# Reading a nanobody interface on a Spirosoma response regulator

The target, from a Spirosoma response regulatory domain-containing protein: MKSDNKWVALLDEDQDDFMILQQGINTWAPNLELHWFKSFTQFEQLLQTDMNLPSSIVLNGISPTGSEIDWIKRFKLDSRLAKIPIIILTEEYWEAQNQLYRAAGVFDYQPKPVSQSDLKHFIGRISDSITI

The starting nanobody (VHH): QVQLVESGGGLVQAGGSLRLSCAASGSISNVLAKGWYRQAPGKQRELVATIYKSGRLLYADSVKGRFTISRDNAKNTVYLQMNSLKPEDTAVYYCRHDIDRGGVIVDYWGQGTQVTVSS

A model of the two together, with the target as the first chain:
């Protein structure tokens, strides 16, 4: 990192999700850096280094159970990491899942964008998470 | 080095259709996204449609349902089928490729093709 730019971690195995979010960030939040991690292990290894923590985390589909709840609970138990806002990116929106994630302290739960306005909205939620 | 050449633009009446093509040549391995952008006089360039490596699509809201992006990987060509054209679609249309160059994503652009939709 050559700059003091805030950064967002994407924990997601899907390369297209990375490309889509990168396009949105380049367009509507160009001061944010997006860093892609394909597993919790890869992200946890970075957290063991002496570098800046992300300003926000986007999670999609990397939990073995198909739900990110167990990972979120572990993350919230670490006082260093507990204040970092978490956004869940989902293939299919279910209100019951939204309620579950919100009760676990997640900042937002959003379906994958399928249009430019969806993507702009999602990038806006990332920016909102960082300014709170 | 990558070269992108658009074709298929022109003058068409409102309600009509056009098909744009973008042929890619050069070092075109590892293309992560292919897309179409447009710029009307006095306006900023805007996204029209993108097709990603896995085939996932993203459209501008103003063209969704009317425009279809597709590709032919064997010909290194990406297409934009534009149906139900409106005067608001009048713009120069640019092809874009996003290519992974040793871990760095580099964007390449064509010279553009004019689309004019008369009322």
């Amino acid at each position: 990192m050559k700059s003091d730019n805030k950064w967002v971690a994407l924990l997601d195995e899907d390369q297209d999700d990375f490309m889509i979010l990168q396009q949105g960030i380049n367009t509507w939040a160009p001061n944010l850096e997006l860093h892609w991690f394909k597993s919790f292990t890869q992200f946890e290894q970075l957290l063991q280094t002496d570098m800046n923590l992300p300003s926000s985390i986007v999670l999609n589909g990397i939990s073995p159970t198909g739900s990110e709840i167990d990972w979120i609970k572990r993350f919230k138990l670490d006082s260093r990491l507990a204040k970092i806002p978490i956004i869940i990116l989902t293939e299919e929106y279910w209100e019951a899942q939204n309620q579950l994630y919100r009760a676990a302290g997640v900042f937002d739960y959003q379906p994958k964008p399928v249009s430019q306005s969806d993507l702009k909205h999602f990038i806006g939620r990332i920016s909102d998470s960082i300014t709170i | 080095q990558v070269q992108l050449v658009e074709s298929g633009g022109g003058l068409v009446q409102a309600g009509g259709s056009l098909r744009l093509s973008c042929a890619a040549s050069g070092s075109i391995s590892n293309v992560l996204a292919k897309g179409w952008y447009r710029q009307a006089p006095g306006k900023q360039r805007e996204l029209v449609a993108t097709i990603y490596k896995s085939g996932r699509l993203l459209y501008a809201d103003s063209v969704k349902g009317r425009f279809t992006i597709s590709r032919d990987n064997a010909k290194n060509t990406v297409y934009l089928q534009m149906n139900s054209l409106k005067p608001e679609d009048t713009a120069v249309y640019y092809c874009r490729h996003d290519i992974d160059r040793g871990g760095v994503i580099v964007d390449y652009w064509g010279q553009g093709t004019q689309v004019t939709v008369s009322s």

The site on the target has two main parts. One runs from loop residue Asp14 into a helix bearing Gln15, Asp16, Asp17, Met19, Ile20 and Gln23, with Glu91 nearby. The other is the loop from Lys112 to Ser115, leading into helical Gln116, Ser117 and Leu119.

All structures and binding changes here come from computer prediction, not from experiment. Each design is built on and compared with the working design, the best so far. Replacements are always in the nanobody, which is numbered sequentially along its chain.

## 1. Y52F

True or false: with Y52F, the nanobody no longer binds as well as the starting design.

True, it is predicted to bind less well. Tyr52, in CDR2, lies against the target's Asp16, Met19 and Ile20 and hydrogen-bonds to Gln23. Phenylalanine keeps the ring but lacks the hydroxyl, a plausible cause of the decline, though this variant has no reliable pose to inspect.

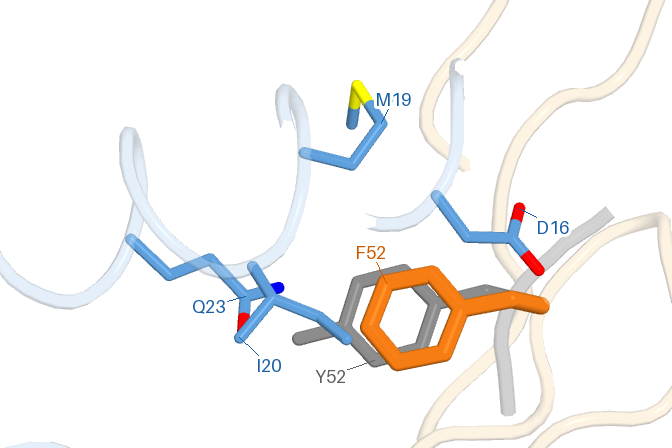
Y52F beside target Asp16, Met19, Ile20 and Gln23, with the old side chain gray, the new one orange and target residues blue. Each close-up shows one of several predicted models, with close polar atoms joined by dashes; a bond that most other predictions lack is treated as absent in the text.

## 2. D98E and I105V

Would you keep the variant with D98E and I105V or drop it?

Drop it; predicted binding suffers badly. Asp98 and Ile105, both in CDR3, touch the target's Met19. Lengthening one and shortening the other may spoil that fit, but the placement becomes uncertain and neither replacement can be blamed alone.

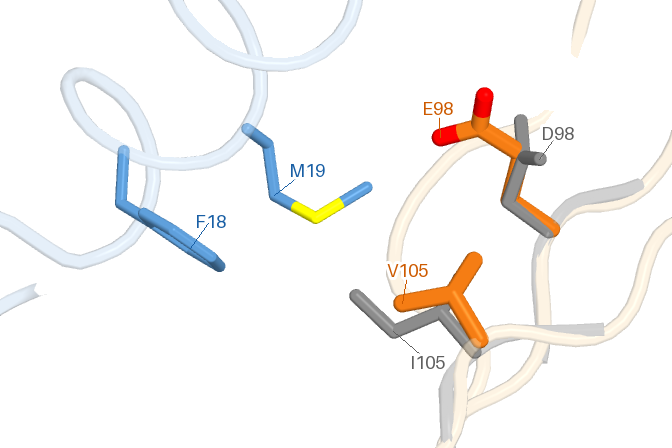
D98E and I105V, laid onto the earlier design's pose, near target Phe18 and Met19.

## 3. S54N and L58S

What would you expect S54N with L58S to do to the strength of binding, if anything?

Weaken it greatly, by prediction. In CDR2, Ser54 hydrogen-bonds to the target's Asp16, while Leu58 rests on its Val114 and Ser115. No dependable complex emerges. Serine offers little of leucine's nonpolar surface, but the bulkier asparagine could also contribute.

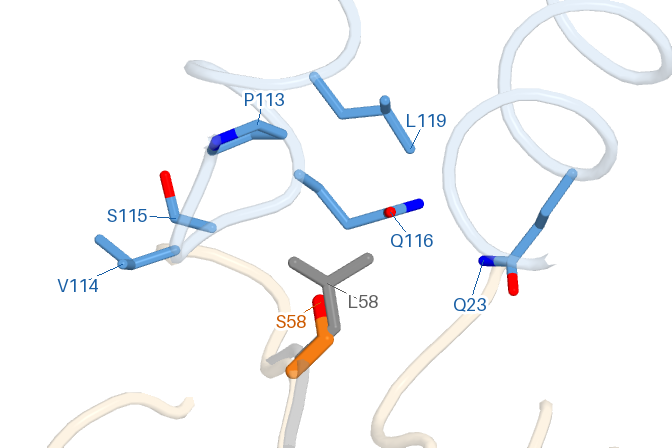
L58S, laid onto the earlier design's pose, near target Val114, Ser115 and Leu119.

## 4. R56K

Is the R56K variant worth synthesizing if the goal is tighter binding?

Yes, likely worth it, since predicted binding improves. Arg56, in CDR2, forms a salt bridge with the target's Asp17, touches Ile20 and Lys112, and hydrogen-bonds to the Pro113 backbone. Lysine gives up that hydrogen bond but pairs with Asp14 and Glu91 as well as Asp17, lying along Asp16 and Ile20. Its compact charged tip seems to suit this acidic cluster, although the target's positive Lys112 remains close.

The backbones of nanobody Lys53 and Tyr59 also gain hydrogen bonds, to target Asp16 and Val114 respectively. R56K enters the working design.

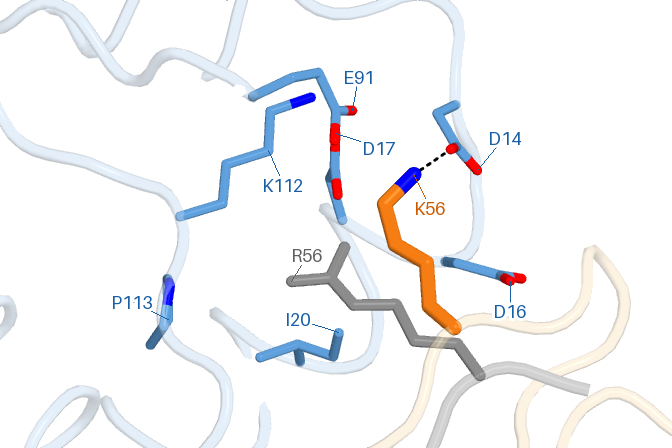
R56K among target Asp14, Asp17, Glu91 and Lys112.

## 5. K34M and Y59S

Can you tell whether K34M with Y59S improves or worsens binding?

The pair improves it in the prediction. Position 34, in CDR1, has no lasting target contact before or after. Position 59, in CDR2, keeps its backbone hydrogen bonds to the target's Val114 and Gln116. Nanobody Leu58 now reaches target Leu119, while Lys56 loses touch with Ile20. These shifts do not clearly explain the gain or show which replacement earns it. Both are carried forward.

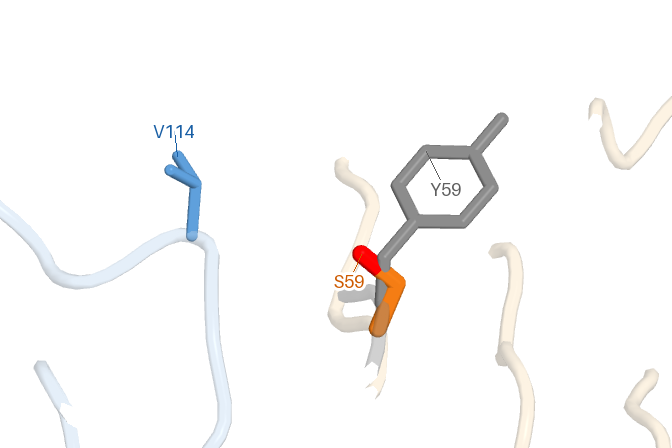
Y59S beside target Val114.

## 6. K53L and I105T

Do K53L and I105T leave binding intact?

No, they severely impair predicted binding and leave the pose unresolved. Lys53, in CDR2, binds the target's Asp16 through its backbone, which leucine could also do, but its charge near an acidic surface is lost. Threonine puts a smaller, polar group where Ile105 meets target Met19. Either change could be responsible.

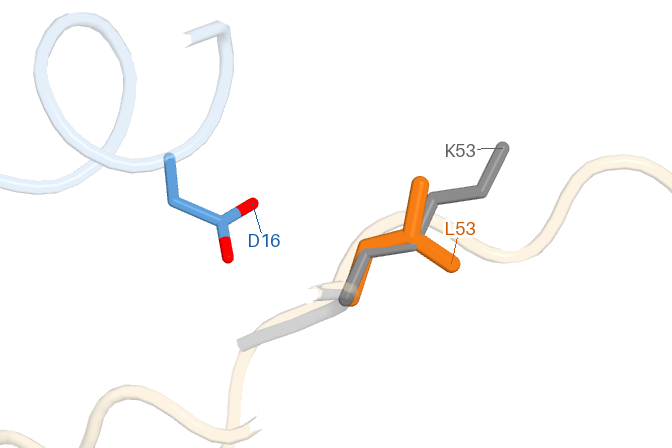
K53L beside target Asp16.

## 7. Y52F

True or false: with Y52F, the present working design no longer binds as well.

True, predicted binding is much weaker. Phe52 still covers the target's Asp16, Met19 and Ile20, but its hydrogen bond to Gln23 is gone. Framework Tyr37 bonds to Gln23 instead, while Leu58 and Ser59 lose contact with target Val114. The hydroxyl may therefore help position the whole of CDR2.

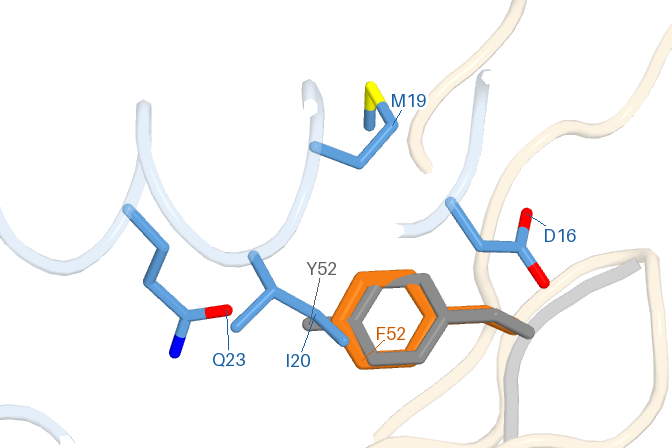
Y52F with target Asp16, Met19, Ile20 and Gln23.

## 8. L58Y and I105M

Would you keep or drop the variant with L58Y and I105M?

Drop it; computed binding falls steeply. Leu58 fits against the target's Val114, Ser115 and Leu119, where tyrosine may be too large. Methionine changes the shape that Ile105 presents to target Met19. No trustworthy pose remains, and the two effects cannot be separated.

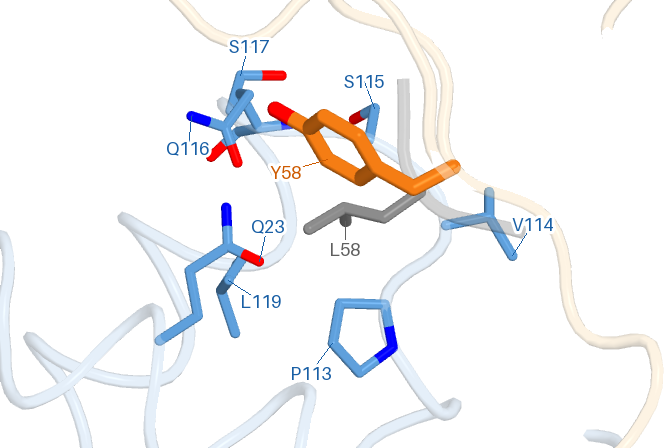
L58Y, laid onto the earlier design's pose, near target Val114, Ser115 and Leu119.

## 9. K53P

What would you expect K53P to do to binding?

Probably weaken it a great deal, according to a prediction that settles on no clear pose. Lys53 makes a backbone hydrogen bond to the target's Asp16. Proline has no backbone NH to donate, and it also removes a charge and constrains the loop, any of which could matter.

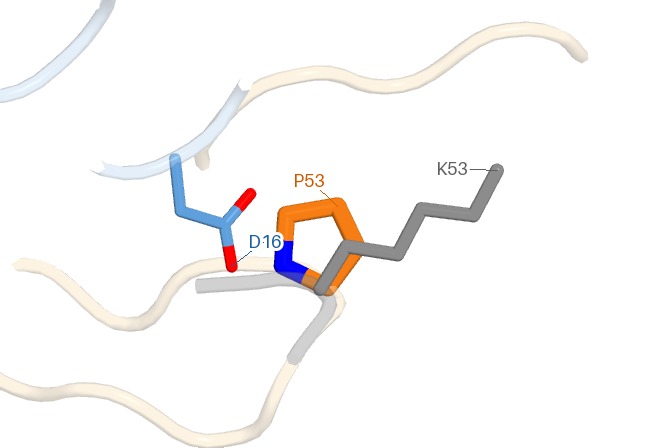
K53P beside target Asp16.

## 10. L58D

Is L58D worth synthesizing for tighter binding?

No, it is predicted to bind far worse, with no well-defined complex. Aspartate puts a charge where leucine meets the target's nonpolar Val114 and Leu119. Burying that charge is probably costly.

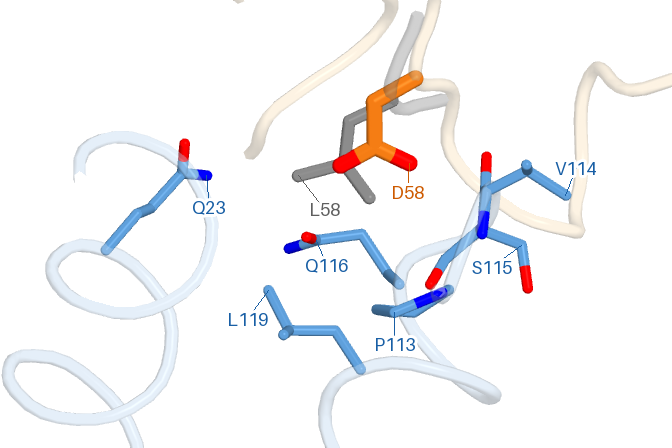
L58D, laid onto the earlier design's pose, near target Val114, Ser115 and Leu119.

## 11. L58F

Does L58F improve or worsen binding?

It sharply worsens modelled binding, and the placement is again unreliable. Phenylalanine is hydrophobic like leucine, so that property alone seems insufficient. A broad, flat ring may not fit beside the target's Val114, Ser115 and Leu119.

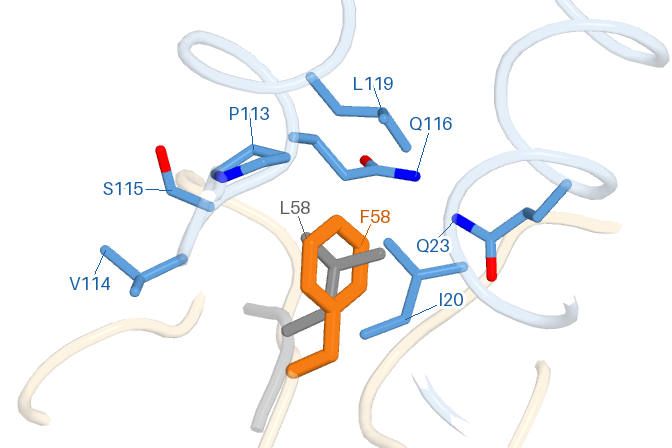
L58F near target Val114, Ser115 and Leu119.

## 12. L58N

Does L58N leave binding intact?

No, predicted binding is heavily impaired and no firm pose appears. Asparagine is close to leucine in shape and uncharged, but polar. Taken with the other replacements here, this suggests that the patch at target Val114 and Leu119 needs both the right size and a nonpolar surface.

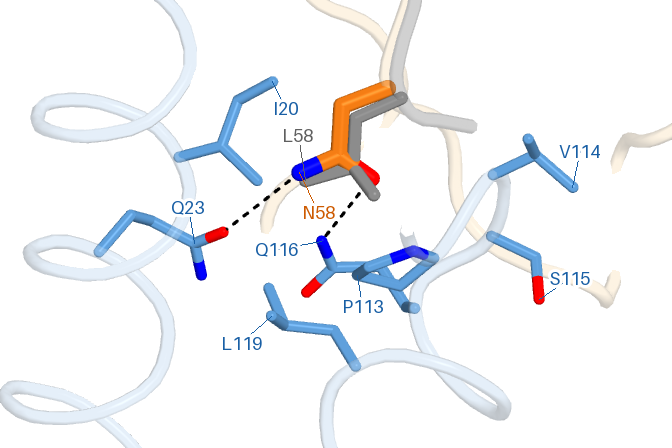
L58N near target Val114, Ser115 and Leu119.

## 13. S54D

True or false: with S54D, the nanobody no longer binds as well as the working design.

True, it is expected to bind far less well. Ser54 hydrogen-bonds to the target's Asp16 through both side chain and backbone. Aspartate would bring a negative charge toward Asp16 and Asp14. Repulsion is a likely explanation, though no credible pose is available to show it.

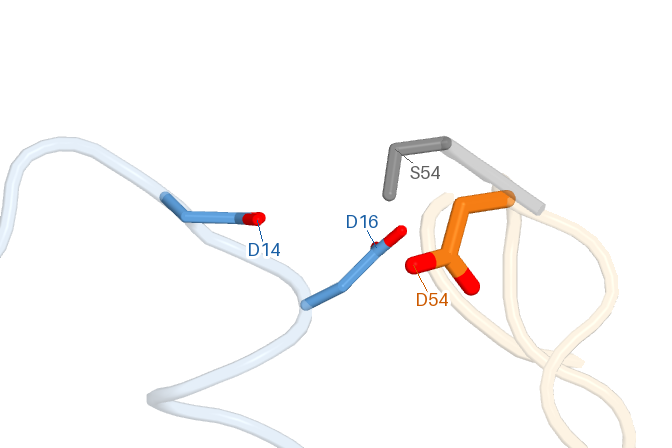
S54D beside target Asp14 and Asp16.

## 14. S54T

Would you keep the S54T variant or drop it?

Either way; predicted binding hardly shifts. Threonine retains serine's hydroxyl and its bonds to the target's Asp16, presses against that residue and adds a hydrogen bond to Asp14. The backbones of nanobody Gly55 and Lys56 also bond to Asp16, and Lys56 regains target Ile20. More contacts do not guarantee a better prediction, and the working design keeps Ser54.

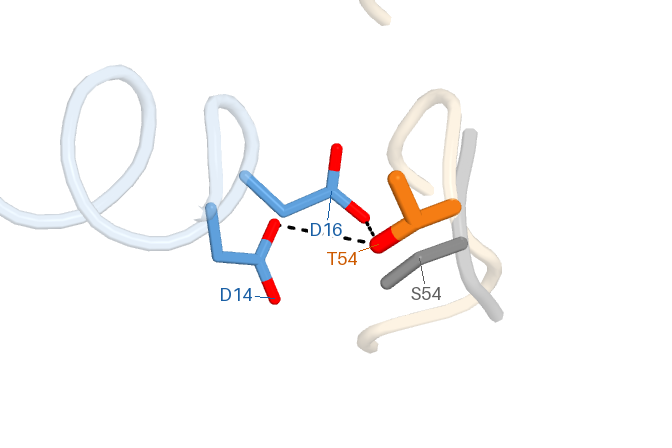
S54T beside target Asp14 and Asp16.

## 15. Y52L

What would you expect Y52L to do to the strength of binding?

Weaken it markedly, by prediction, leaving the binding mode uncertain. Leucine is nonpolar, but it lacks both the ring that spans the target's Asp16, Met19 and Ile20 and the hydroxyl that reaches Gln23.

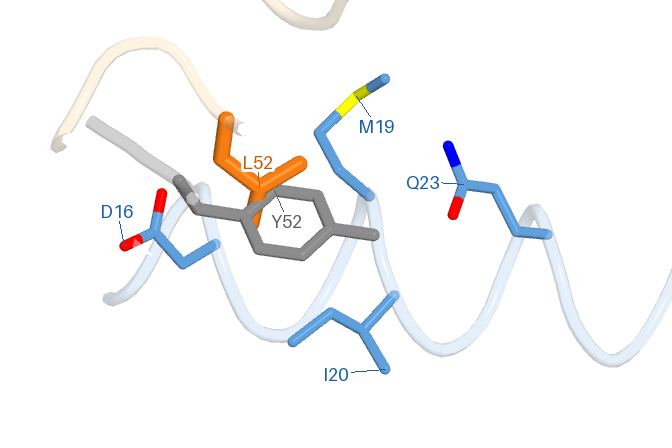
Y52L near target Asp16, Met19, Ile20 and Gln23.

## 16. Y52F and L57F

Is the variant with Y52F and L57F worth synthesizing for tighter binding?

No, it is predicted to bind worse. Phe52 keeps the ring contacts but loses the bond to target Gln23, which nanobody Leu47 and Thr50 now contact. In CDR2, Leu57 only grazes the target's Pro113 and Val114, and Phe57 grazes just Val114. The Lys56 salt bridge to target Glu91 disappears, as do the hydrogen bonds from Ser59 to Val114 and from Asp61 to Ser115. The decline is milder than in design 7, so L57F may compensate somewhat, though its slight contact does not explain how.

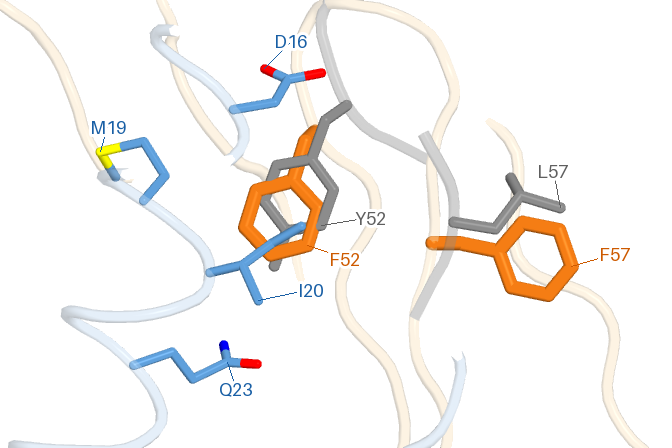
Y52F and L57F, with target Asp16, Met19, Ile20 and Gln23.

## 17. Y52V

Can you tell whether Y52V improves or worsens binding?

It greatly worsens computed binding, and no convincing pose results. Short, branched valine probably covers little of the target's Met19 and Ile20, and its side chain cannot hydrogen-bond to Gln23.

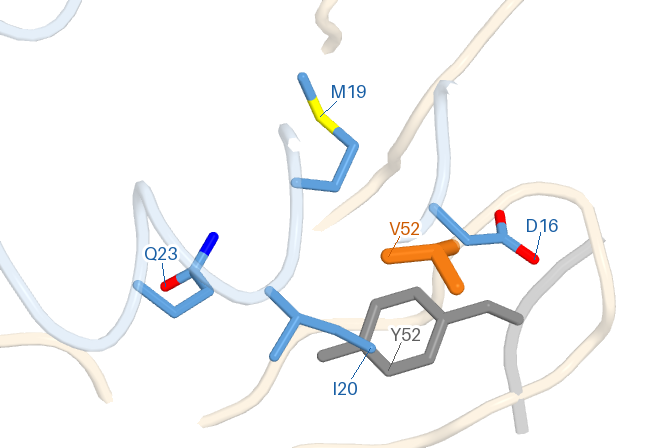
Y52V near target Asp16, Met19, Ile20 and Gln23.

## 18. S54R

Does S54R leave binding intact?

Yes, and it improves predicted binding greatly. Arginine gives up serine's side-chain hydrogen bond to the target's Asp16 but keeps the backbone one, lies along Asp16 and forms a salt bridge with Asp14. The Gly55 and Lys56 backbones gain bonds to Asp16, and Tyr37 bonds to target Gln23, while Leu32 loses contact with Gln15.

Threonine yields the same new backbone bonds without benefit, and aspartate fares badly, so positive charge is the likeliest source of the gain. S54R joins the working design.

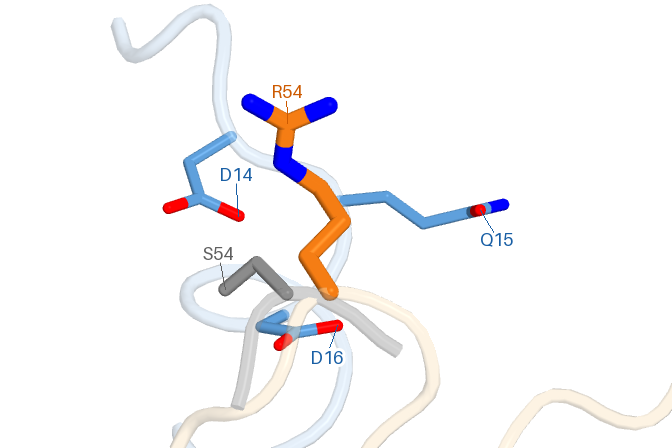
S54R beside target Asp14, Gln15 and Asp16.

## What this target wants

Design 18 is the best overall. It carries K34M, S54R, R56K and Y59S, has a confidently modelled interface and is predicted to bind far better than the starting nanobody.

Its sequence: QVQLVESGGGLVQAGGSLRLSCAASGSISNVLAMGWYRQAPGKQRELVATIYKRGKLLSADSVKGRFTISRDNAKNTVYLQMNSLKPEDTAVYYCRHDIDRGGVIVDYWGQGTQVTVSS

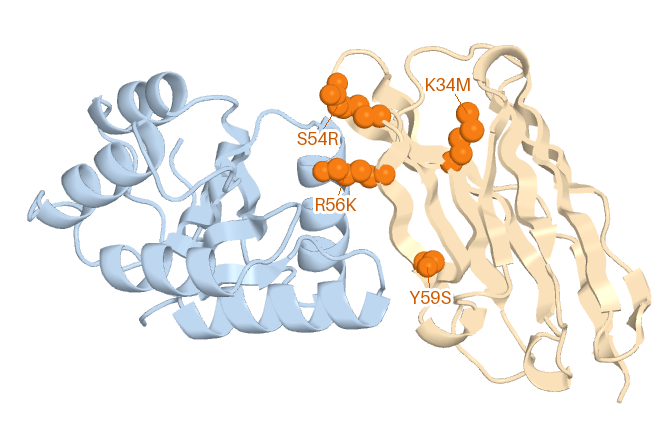
The whole final complex, with the target pale blue, the nanobody pale orange and the side chains that differ from the start as orange spheres.

The predictions favor an interface carried mainly by CDR2. Positive side chains suit the target's acidic cluster, with Arg54 facing Asp14 and Lys56 reaching Asp14, Asp17 and Glu91, while the backbone from position 53 to 56 holds Asp16. Position 52 does best as tyrosine, its ring over Met19 and Ile20 and its hydroxyl at Gln23. Position 58 does best as leucine, a medium-sized nonpolar match for Val114 and Leu119.

Around this core, the Ser59 backbone pairs with target Val114 and Gln116, and framework Asp61 bonds to Ser115 and Ser117. Asp98 and Ile105 touch target Met19 and seem safest left alone, although they are only ever replaced alongside another residue.

The predictions argue against a negative charge at 54, proline at 53, loss of the hydroxyl or ring at 52, and polar or aromatic side chains at 58.